# Side-chain swaps in a nanobody designed against a pentapeptide repeat protein

Target, a pentapeptide repeat-containing protein from Bradymonadales: MTSLPAPDAYLDHTITGADFTQQRPFETEVYGCTFVDCEFLGADLRNVALIDTTFRGCNLAMVKLRGTRLQGVRFIDCKLMGVSFHELSDFGLSLSFEGCNLNYASLRSLNLRNTRFERCTLQESDLYEADLRKAVFDQCDVTGATWDRANLEGADLCLAHNLAFDPVKCRTRGAKLRLEQLPGLLSRFGFKIEG

Starting nanobody (VHH): QVQLVESGGGLVQPGGRLRLSCAASGFTFSNAIMQWYRQSPGTERELVAAIFPGDGSADYGDSVKGRFTISRDNAKTTVYLEMNSLKPEDTATYYCSALWDGDDYWGRGTQVTVSS

Computed backbone of the complex, before any changes:
């Protein structure tokens, strides 16, 4: 492991196996970096801009994101449990998730149009009032997630497993579902569903 | 009102052990992510351990892995930190924290001093 860049010098670096848990790792901006197998548990990322940056195999559980900007950020195989994404700056927000554990995370009220979630777990996550137009949940476990007041117009939910929400409380025009998901959308009505 | 009250801190010799407790009230404890943070003079507050709802999975800062154990008792609305093999570097004020319904809540802290 080589020495880390200074906190204001994160430009076009690949950082592997570093531990960022005991300090504020970045001063203002991280641009074009790739973090591989790094430890960020509880790290203070407040008011940092992360631009065109990839996290692969990182533990980012409980990171602090108040005022953080995420522009063109990819999370691959990351632990993101308990992260309050709702505290992000919405300026230029662009991100994607592949193979991530987002259990107990809050994504409420965010602009997540066209966002892709691939092979993620989002158990007990909070998507209240999220704008999920044309978002894709591909092979995701969404058990216990809160969807109230979300905009799901045009969203592809076909492979969102354990999906349950009250359609009356959401915008759903053009959302894609598989037939087998329909019972999970009828729970408020008390039907006895035979099969 | 949310309340978090830490106890169990004190003076201990290197290699010793302590058990911290945090009694919680005023929120749905079983749904909260419970945490211990610590802060030494002149440093930033750092996350020591977190315990998640549900199956009670936990995560630990690298400096305490294998020495500290976080646990929770939902019936008593209490979170614990078992600290073993204590080192002078563990000297700090330890704070209980809860993340619940999108907000962070903090206790007043309890002092742990590891000195011969």

The site lies mainly on target loops. Target Met62 touches binder Ile33, Gln35, Leu47 and Phe52, while target Leu41, Met81 and Tyr104 extend this largely nonpolar surface. Target Asn59, Lys64 and Lys79 supply polar contacts. Numbering is sequential along each chain and follows no antibody scheme.

All structures and outcomes are computed, and none has been confirmed by experiment. Each trial modifies the incumbent, the best design so far.

## Trial 1: p.Phe52Trp, p.Pro53Val and p.Asp59Leu

With these three CDR2 swaps, computed binding goes down sharply. In the incumbent, Phe52 rests against target Met62, Met81 and Tyr104, and Pro53 touches that tyrosine and hydrogen-bonds to it through the backbone. Binder Asp59 forms a salt bridge with target Lys79. The variant cannot be placed reliably, so its contacts are unknown and no single swap can be blamed.

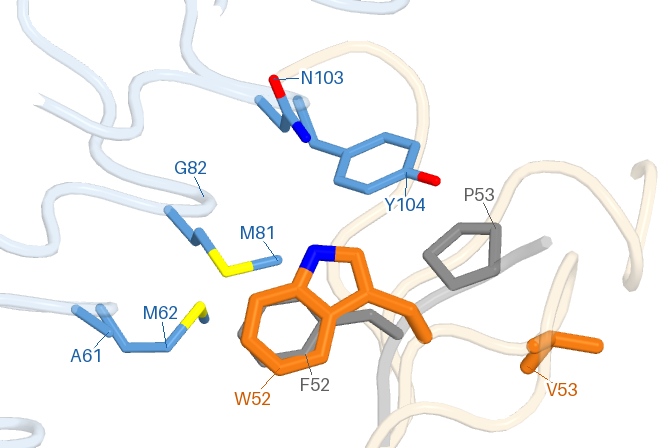
Swaps p.Phe52Trp and p.Pro53Val are overlaid on the earlier pose, with old side chains gray, new ones orange, and target residues including Met62, Met81 and Tyr104 blue. Dashes in these pictures mark polar contacts in a single prediction; a bond that most other predictions lack is treated as absent in the text.

## Trial 2: p.Ala50Thr and p.Phe52Leu

Threonine at 50 and leucine at 52, both in CDR2, are predicted to weaken binding greatly. Binder Ala50 only grazes target Met62 beforehand, and no dependable pose emerges afterwards. Leucine stays hydrophobic but may lack the flat face that lets phenylalanine span three target residues; the branched threonine could also interfere.

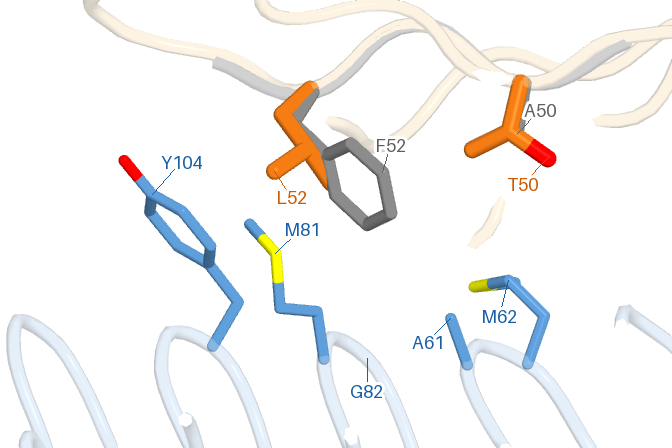
Swaps p.Ala50Thr and p.Phe52Leu are laid onto the earlier pose beside target Met62, Met81 and Tyr104.

## Trial 3: p.Pro53Leu

When leucine alone replaces CDR2 Pro53, computed binding goes down. Leu53 still touches target Tyr104, but the backbone hydrogen bond disappears, perhaps because proline's ring helps hold the loop in shape. Binder Asp59 also ceases to lie near the like charge of target Glu39, which evidently does not compensate.

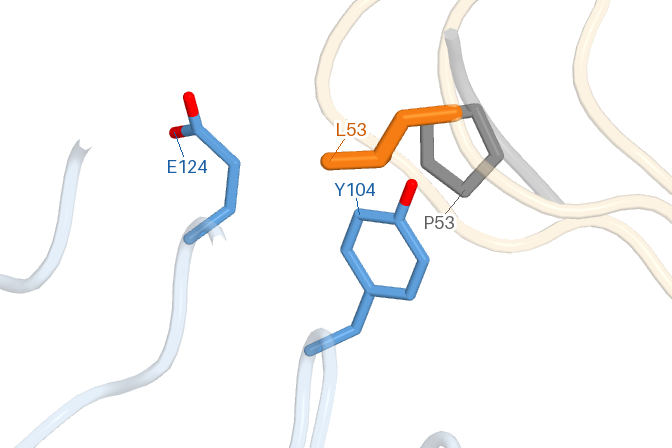
Swap p.Pro53Leu appears with target Tyr104 and Glu124.

## Trial 4: p.Asn31Thr, p.Gly102Tyr and p.Asp104Glu

One CDR1 swap, at 31, and two CDR3 swaps, at 102 and 104, are together predicted to strengthen binding. All three enter the incumbent.

Where binder Gly102 only brushes target His86, Tyr102 lies against target His86 and Arg108 and hydrogen-bonds to Arg108 and Asp126. Binder Glu104, one methylene longer than aspartate, turns a marginal contact with target Lys64 into a salt bridge. Position 31 makes no lasting contact in either form. Longer reach from CDR3 probably explains the gain, although no swap is isolated.

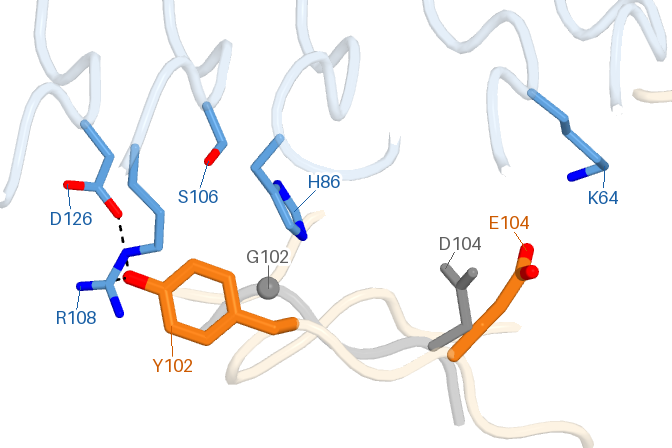
Swaps p.Gly102Tyr and p.Asp104Glu are shown with target Lys64, His86, Arg108 and Asp126.

## Trial 5: p.Ile33Phe and p.Asp55Gly

Phenylalanine at CDR1 position 33 and glycine at CDR2 position 55 send computed binding far down. Phe33 keeps isoleucine's contact with target Met62 and adds Gly82 and Tyr104. However, binder Leu47 leaves target Met62, binder Pro53 loses its hydrogen bond to target Tyr104, and Gly55 gives up aspartate's faint contact with that tyrosine. The larger ring may displace its neighbours, or glycine may loosen CDR2.

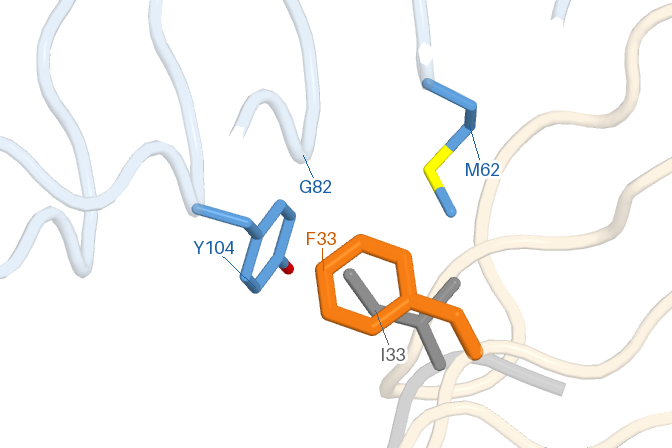
Swap p.Ile33Phe is drawn with target Met62, Gly82 and Tyr104.

## Trial 6: p.Ala50Ser and p.Phe52Ala

This CDR2 pair, serine at 50 and alanine at 52, is predicted to weaken binding severely. No trustworthy complex results. Removing the ring plausibly uncovers target Met62, Met81 and Tyr104, though the serine's share is unknown.

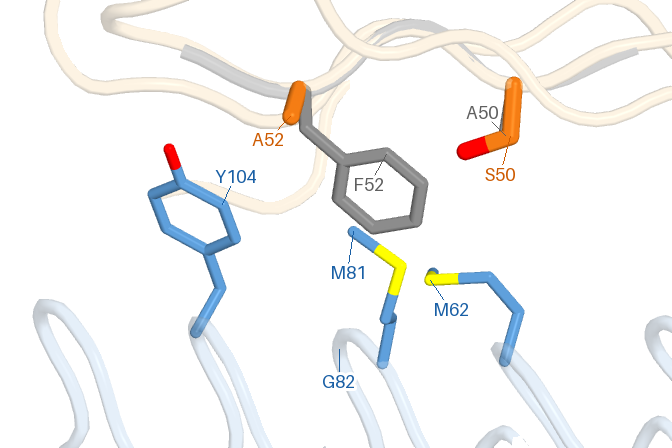
Swaps p.Ala50Ser and p.Phe52Ala are superimposed on the earlier pose near target Met62, Met81 and Tyr104.

## Trial 7: p.Gln35Tyr, p.Asp59Tyr and p.Leu99Val

After one swap in each CDR, computed binding goes down steeply. In the incumbent, Gln35 touches target Met62, Asp59 pairs with target Lys79, and Leu99 skims target Met62, Gly82 and Ser84. Two added tyrosines might crowd the interface, but the variant's position is too uncertain to show this.

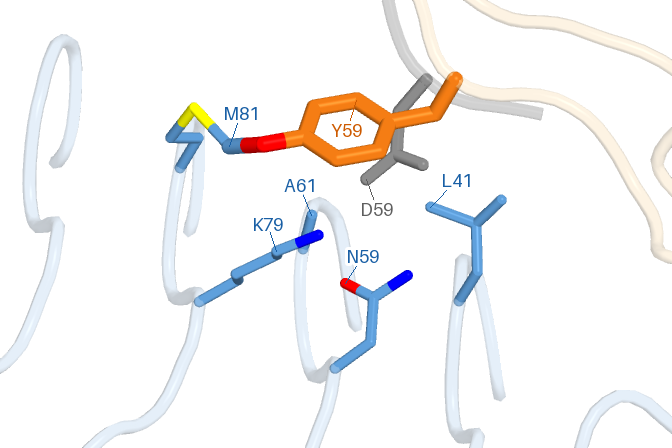
Swap p.Asp59Tyr appears among target Leu41, Asn59 and Lys79.

## Trial 8: p.Ile33Tyr and p.Pro53Leu

Combining tyrosine at 33 with leucine at 53 is predicted to weaken binding greatly. The nanobody adopts a different pose: Tyr33 meets target Leu41 and Ala61 as well as Met62, while Leu53 has no stable contact with target Tyr104 or any other target residue. The leucine is already unfavourable in trial 3, and bulk at 33 may add to the disturbance.

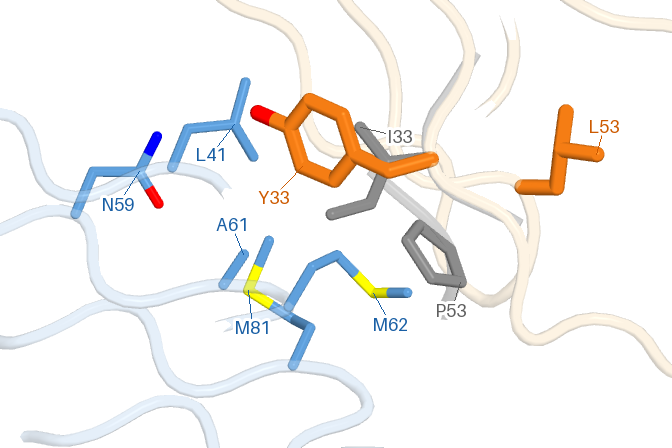
Swaps p.Ile33Tyr and p.Pro53Leu are shown with target Leu41, Ala61 and Met62, the old binder laid onto the new pose.

## Trial 9: p.Ile33Arg and p.Ala50Phe

With arginine at 33 and phenylalanine at 50, computed binding goes far down. Both original residues border target Met62, and the variant has no reliable placement. Added charge and bulk probably suit this nonpolar spot poorly.

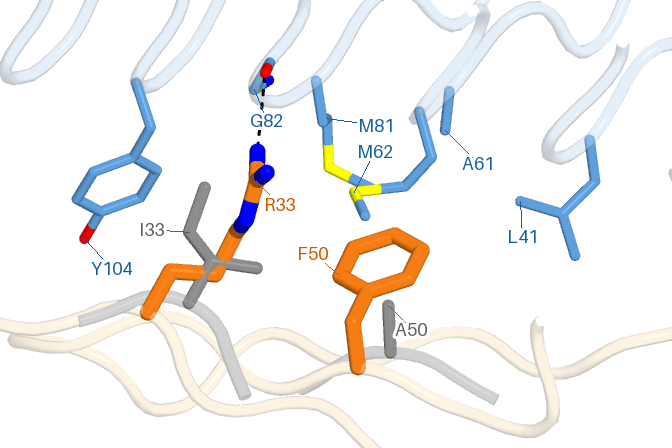
Swaps p.Ile33Arg and p.Ala50Phe are drawn with target Leu41, Met62, Met81 and Tyr104.

## Trial 10: p.Phe52Gly and p.Pro53Met

Glycine and methionine at these adjacent CDR2 positions are predicted to weaken binding sharply. The new pose is unresolved. The pair removes both the aromatic cover over the target methionines and the rigid proline beside target Tyr104, and either loss could matter.

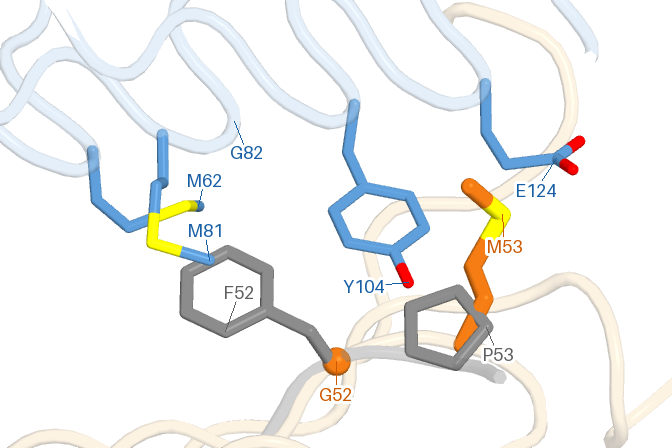
Swaps p.Phe52Gly and p.Pro53Met are overlaid on the earlier pose with target Met62, Met81 and Tyr104.

## Trial 11: p.Asp59Tyr

Tyrosine at CDR2 position 59, now alone, takes computed binding down by a large margin. Binder Asp59 lies against target Leu41, hydrogen-bonds to target Asn59 and forms the salt bridge with target Lys79. The variant yields no credible pose. A large neutral ring cannot reproduce that charge pairing, although lost charge and added bulk are not separated here.

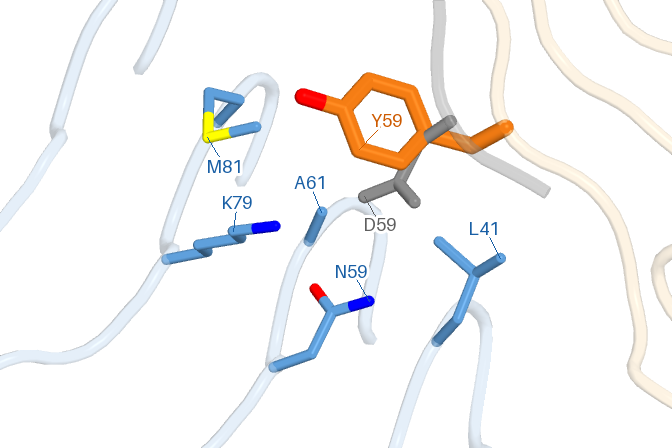
Swap p.Asp59Tyr is shown beside target Leu41, Asn59, Lys79 and Met81.

## Trial 12: p.Gly54Lys

When lysine replaces CDR2 Gly54, computed binding goes up, and the variant becomes the incumbent. Glycine scarcely reaches target Tyr104. Lys54 rests against that residue, hydrogen-bonds to it through the backbone, and both touches and forms a salt bridge with target Glu124.

Binder Asp55 also gains backbone and side-chain hydrogen bonds to target Tyr104, while binder Pro53 loses its own. Lysine appears to suit this spot because its hydrocarbon stem can lie along the ring while its amine reaches the acid.

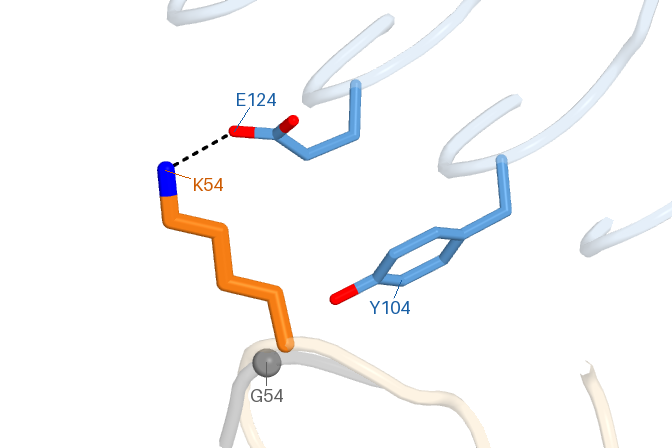
Swap p.Gly54Lys appears with target Tyr104 and Glu124.

## Trial 13: p.Tyr102His and p.Asp103Thr

Histidine at 102 and threonine at 103, both in CDR3, are predicted to strengthen binding and are carried forward. His102 retains tyrosine's packing with target His86 and Arg108 and its hydrogen bond to target Asp126. It now also presses against Asp126 but drops the hydrogen bond to Arg108. Neither residue at 103 contacts the target consistently.

In the framework, binder Glu44 gains contact with target Gln23 as binder Glu46 leaves target Gln22. These exchanges do not clearly explain the gain.

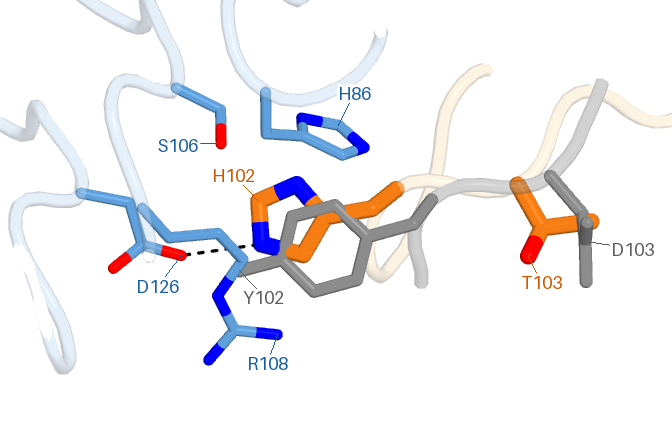
Swaps p.Tyr102His and p.Asp103Thr are drawn with target His86, Arg108 and Asp126.

## Trial 14: p.Ser57Phe and p.Asp59Thr

With phenylalanine at 57 and threonine at 59 in CDR2, computed binding goes down. Phe57 settles against target Met81, which serine only grazes. Thr59, however, keeps just faint contacts with target Leu41 and Asn59, losing the hydrogen bond and salt bridge. The added packing seems insufficient to repay those polar losses.

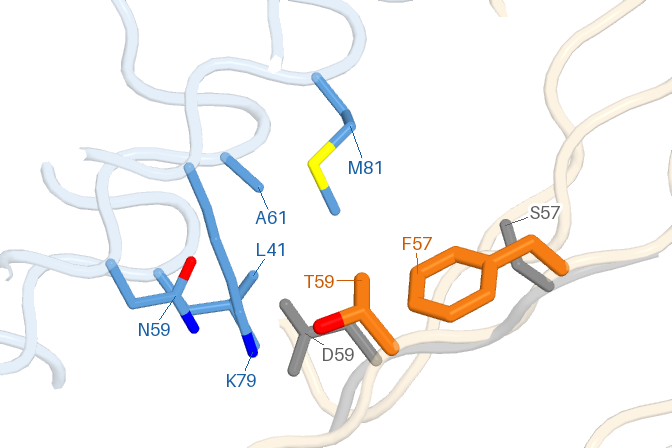
Swaps p.Ser57Phe and p.Asp59Thr are shown with target Leu41, Asn59, Lys79 and Met81.

## Trial 15: p.Ser57Pro, p.Asp59Pro and p.Leu99Ala

Two CDR2 prolines and a CDR3 alanine are predicted to weaken binding greatly. Pro57, like serine, hardly meets target Met81. Pro59 contacts target Leu41, Ala61 and Met81 without aspartate's polar bonds, and Ala99 loses leucine's light contacts.

Binder Phe52 gains target Gly82, but target Tyr104 loses its packing with binder Lys54 and its hydrogen bonds with binder Asp55. The prolines may therefore distort CDR2 beyond their own positions.

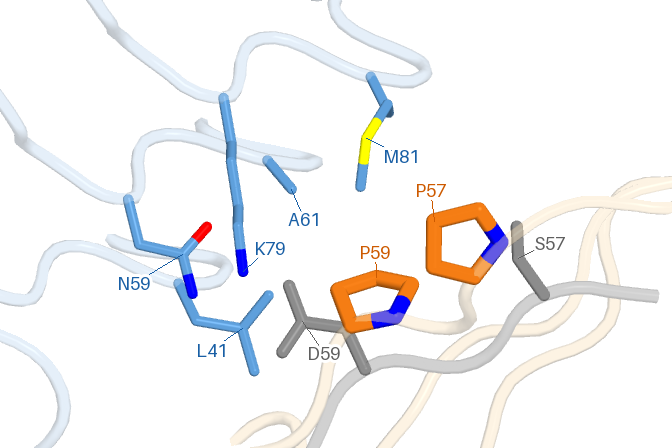
Swaps p.Ser57Pro and p.Asp59Pro appear with target Leu41, Ala61, Lys79 and Met81.

## Trial 16: p.Ile33Tyr and p.Lys54His

With tyrosine at 33 and histidine at 54, computed binding goes down sharply. The complex is too uncertain to assign contacts. Histidine, shorter than lysine and mostly neutral, is unlikely to preserve the salt bridge to target Glu124, and tyrosine may crowd target Met62.

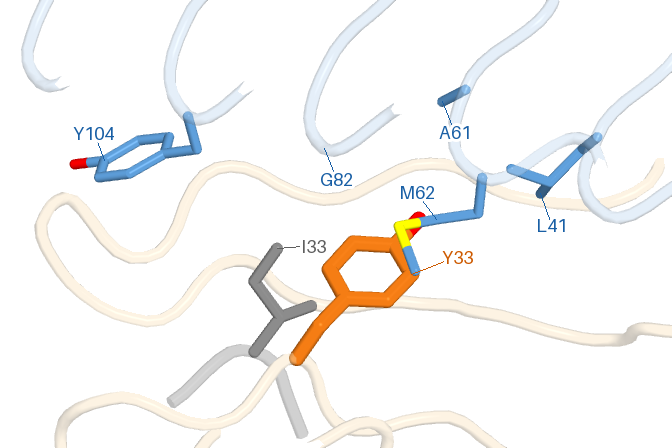
Swap p.Ile33Tyr is drawn with target Leu41, Met62 and Tyr104.

## The design carrying p.Asn31Thr, p.Gly54Lys, p.Gly102His, p.Asp103Thr and p.Asp104Glu

The best design is the incumbent from trial 13, which builds on trials 4 and 12. Its computed binding is far above that of the start, and its interface is predicted with confidence.

Final sequence: QVQLVESGGGLVQPGGRLRLSCAASGFTFSTAIMQWYRQSPGTERELVAAIFPKDGSADYGDSVKGRFTISRDNAKTTVYLEMNSLKPEDTATYYCSALWDHTEYWGRGTQVTVSS

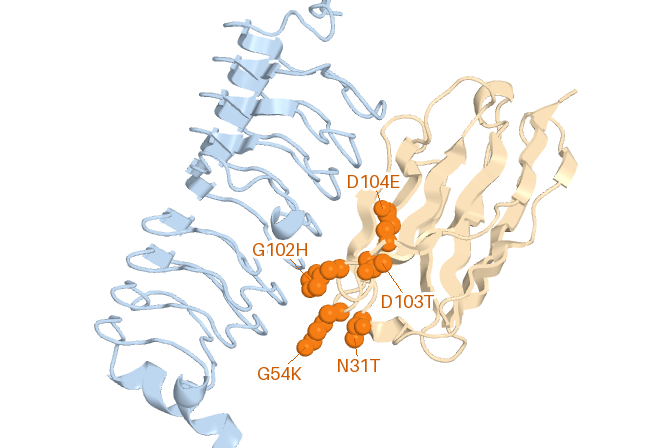
The whole final complex shows the target pale blue, the binder pale orange, and side chains that differ from the start as orange spheres.

## What this target wants from a binder

The predictions favour a close-fitting, mostly nonpolar centre, with binder Ile33, Gln35, Leu47 and Phe52 around target Met62, a small Ala50 nearby, and Pro53 against target Tyr104. Every variant that enlarges position 33 or 50, or replaces Phe52, fares much worse, although each carries another swap too.

Around that centre, they favour polar side chains that reach a complementary partner. Single swaps support binder Asp59, facing target Asn59 and Lys79, and binder Lys54, spanning target Tyr104 and Glu124. Combined swaps support binder Glu104, which joins framework Tyr37 at target Lys64, and a hydrogen-bonding ring at binder position 102, beside target His86, Arg108 and Asp126.

The predictions argue against added bulk beside target Met62, neutral replacements for binder Asp59 and loss of binder Pro53. They favour keeping established contacts intact while extending side chains that fall just short of the target.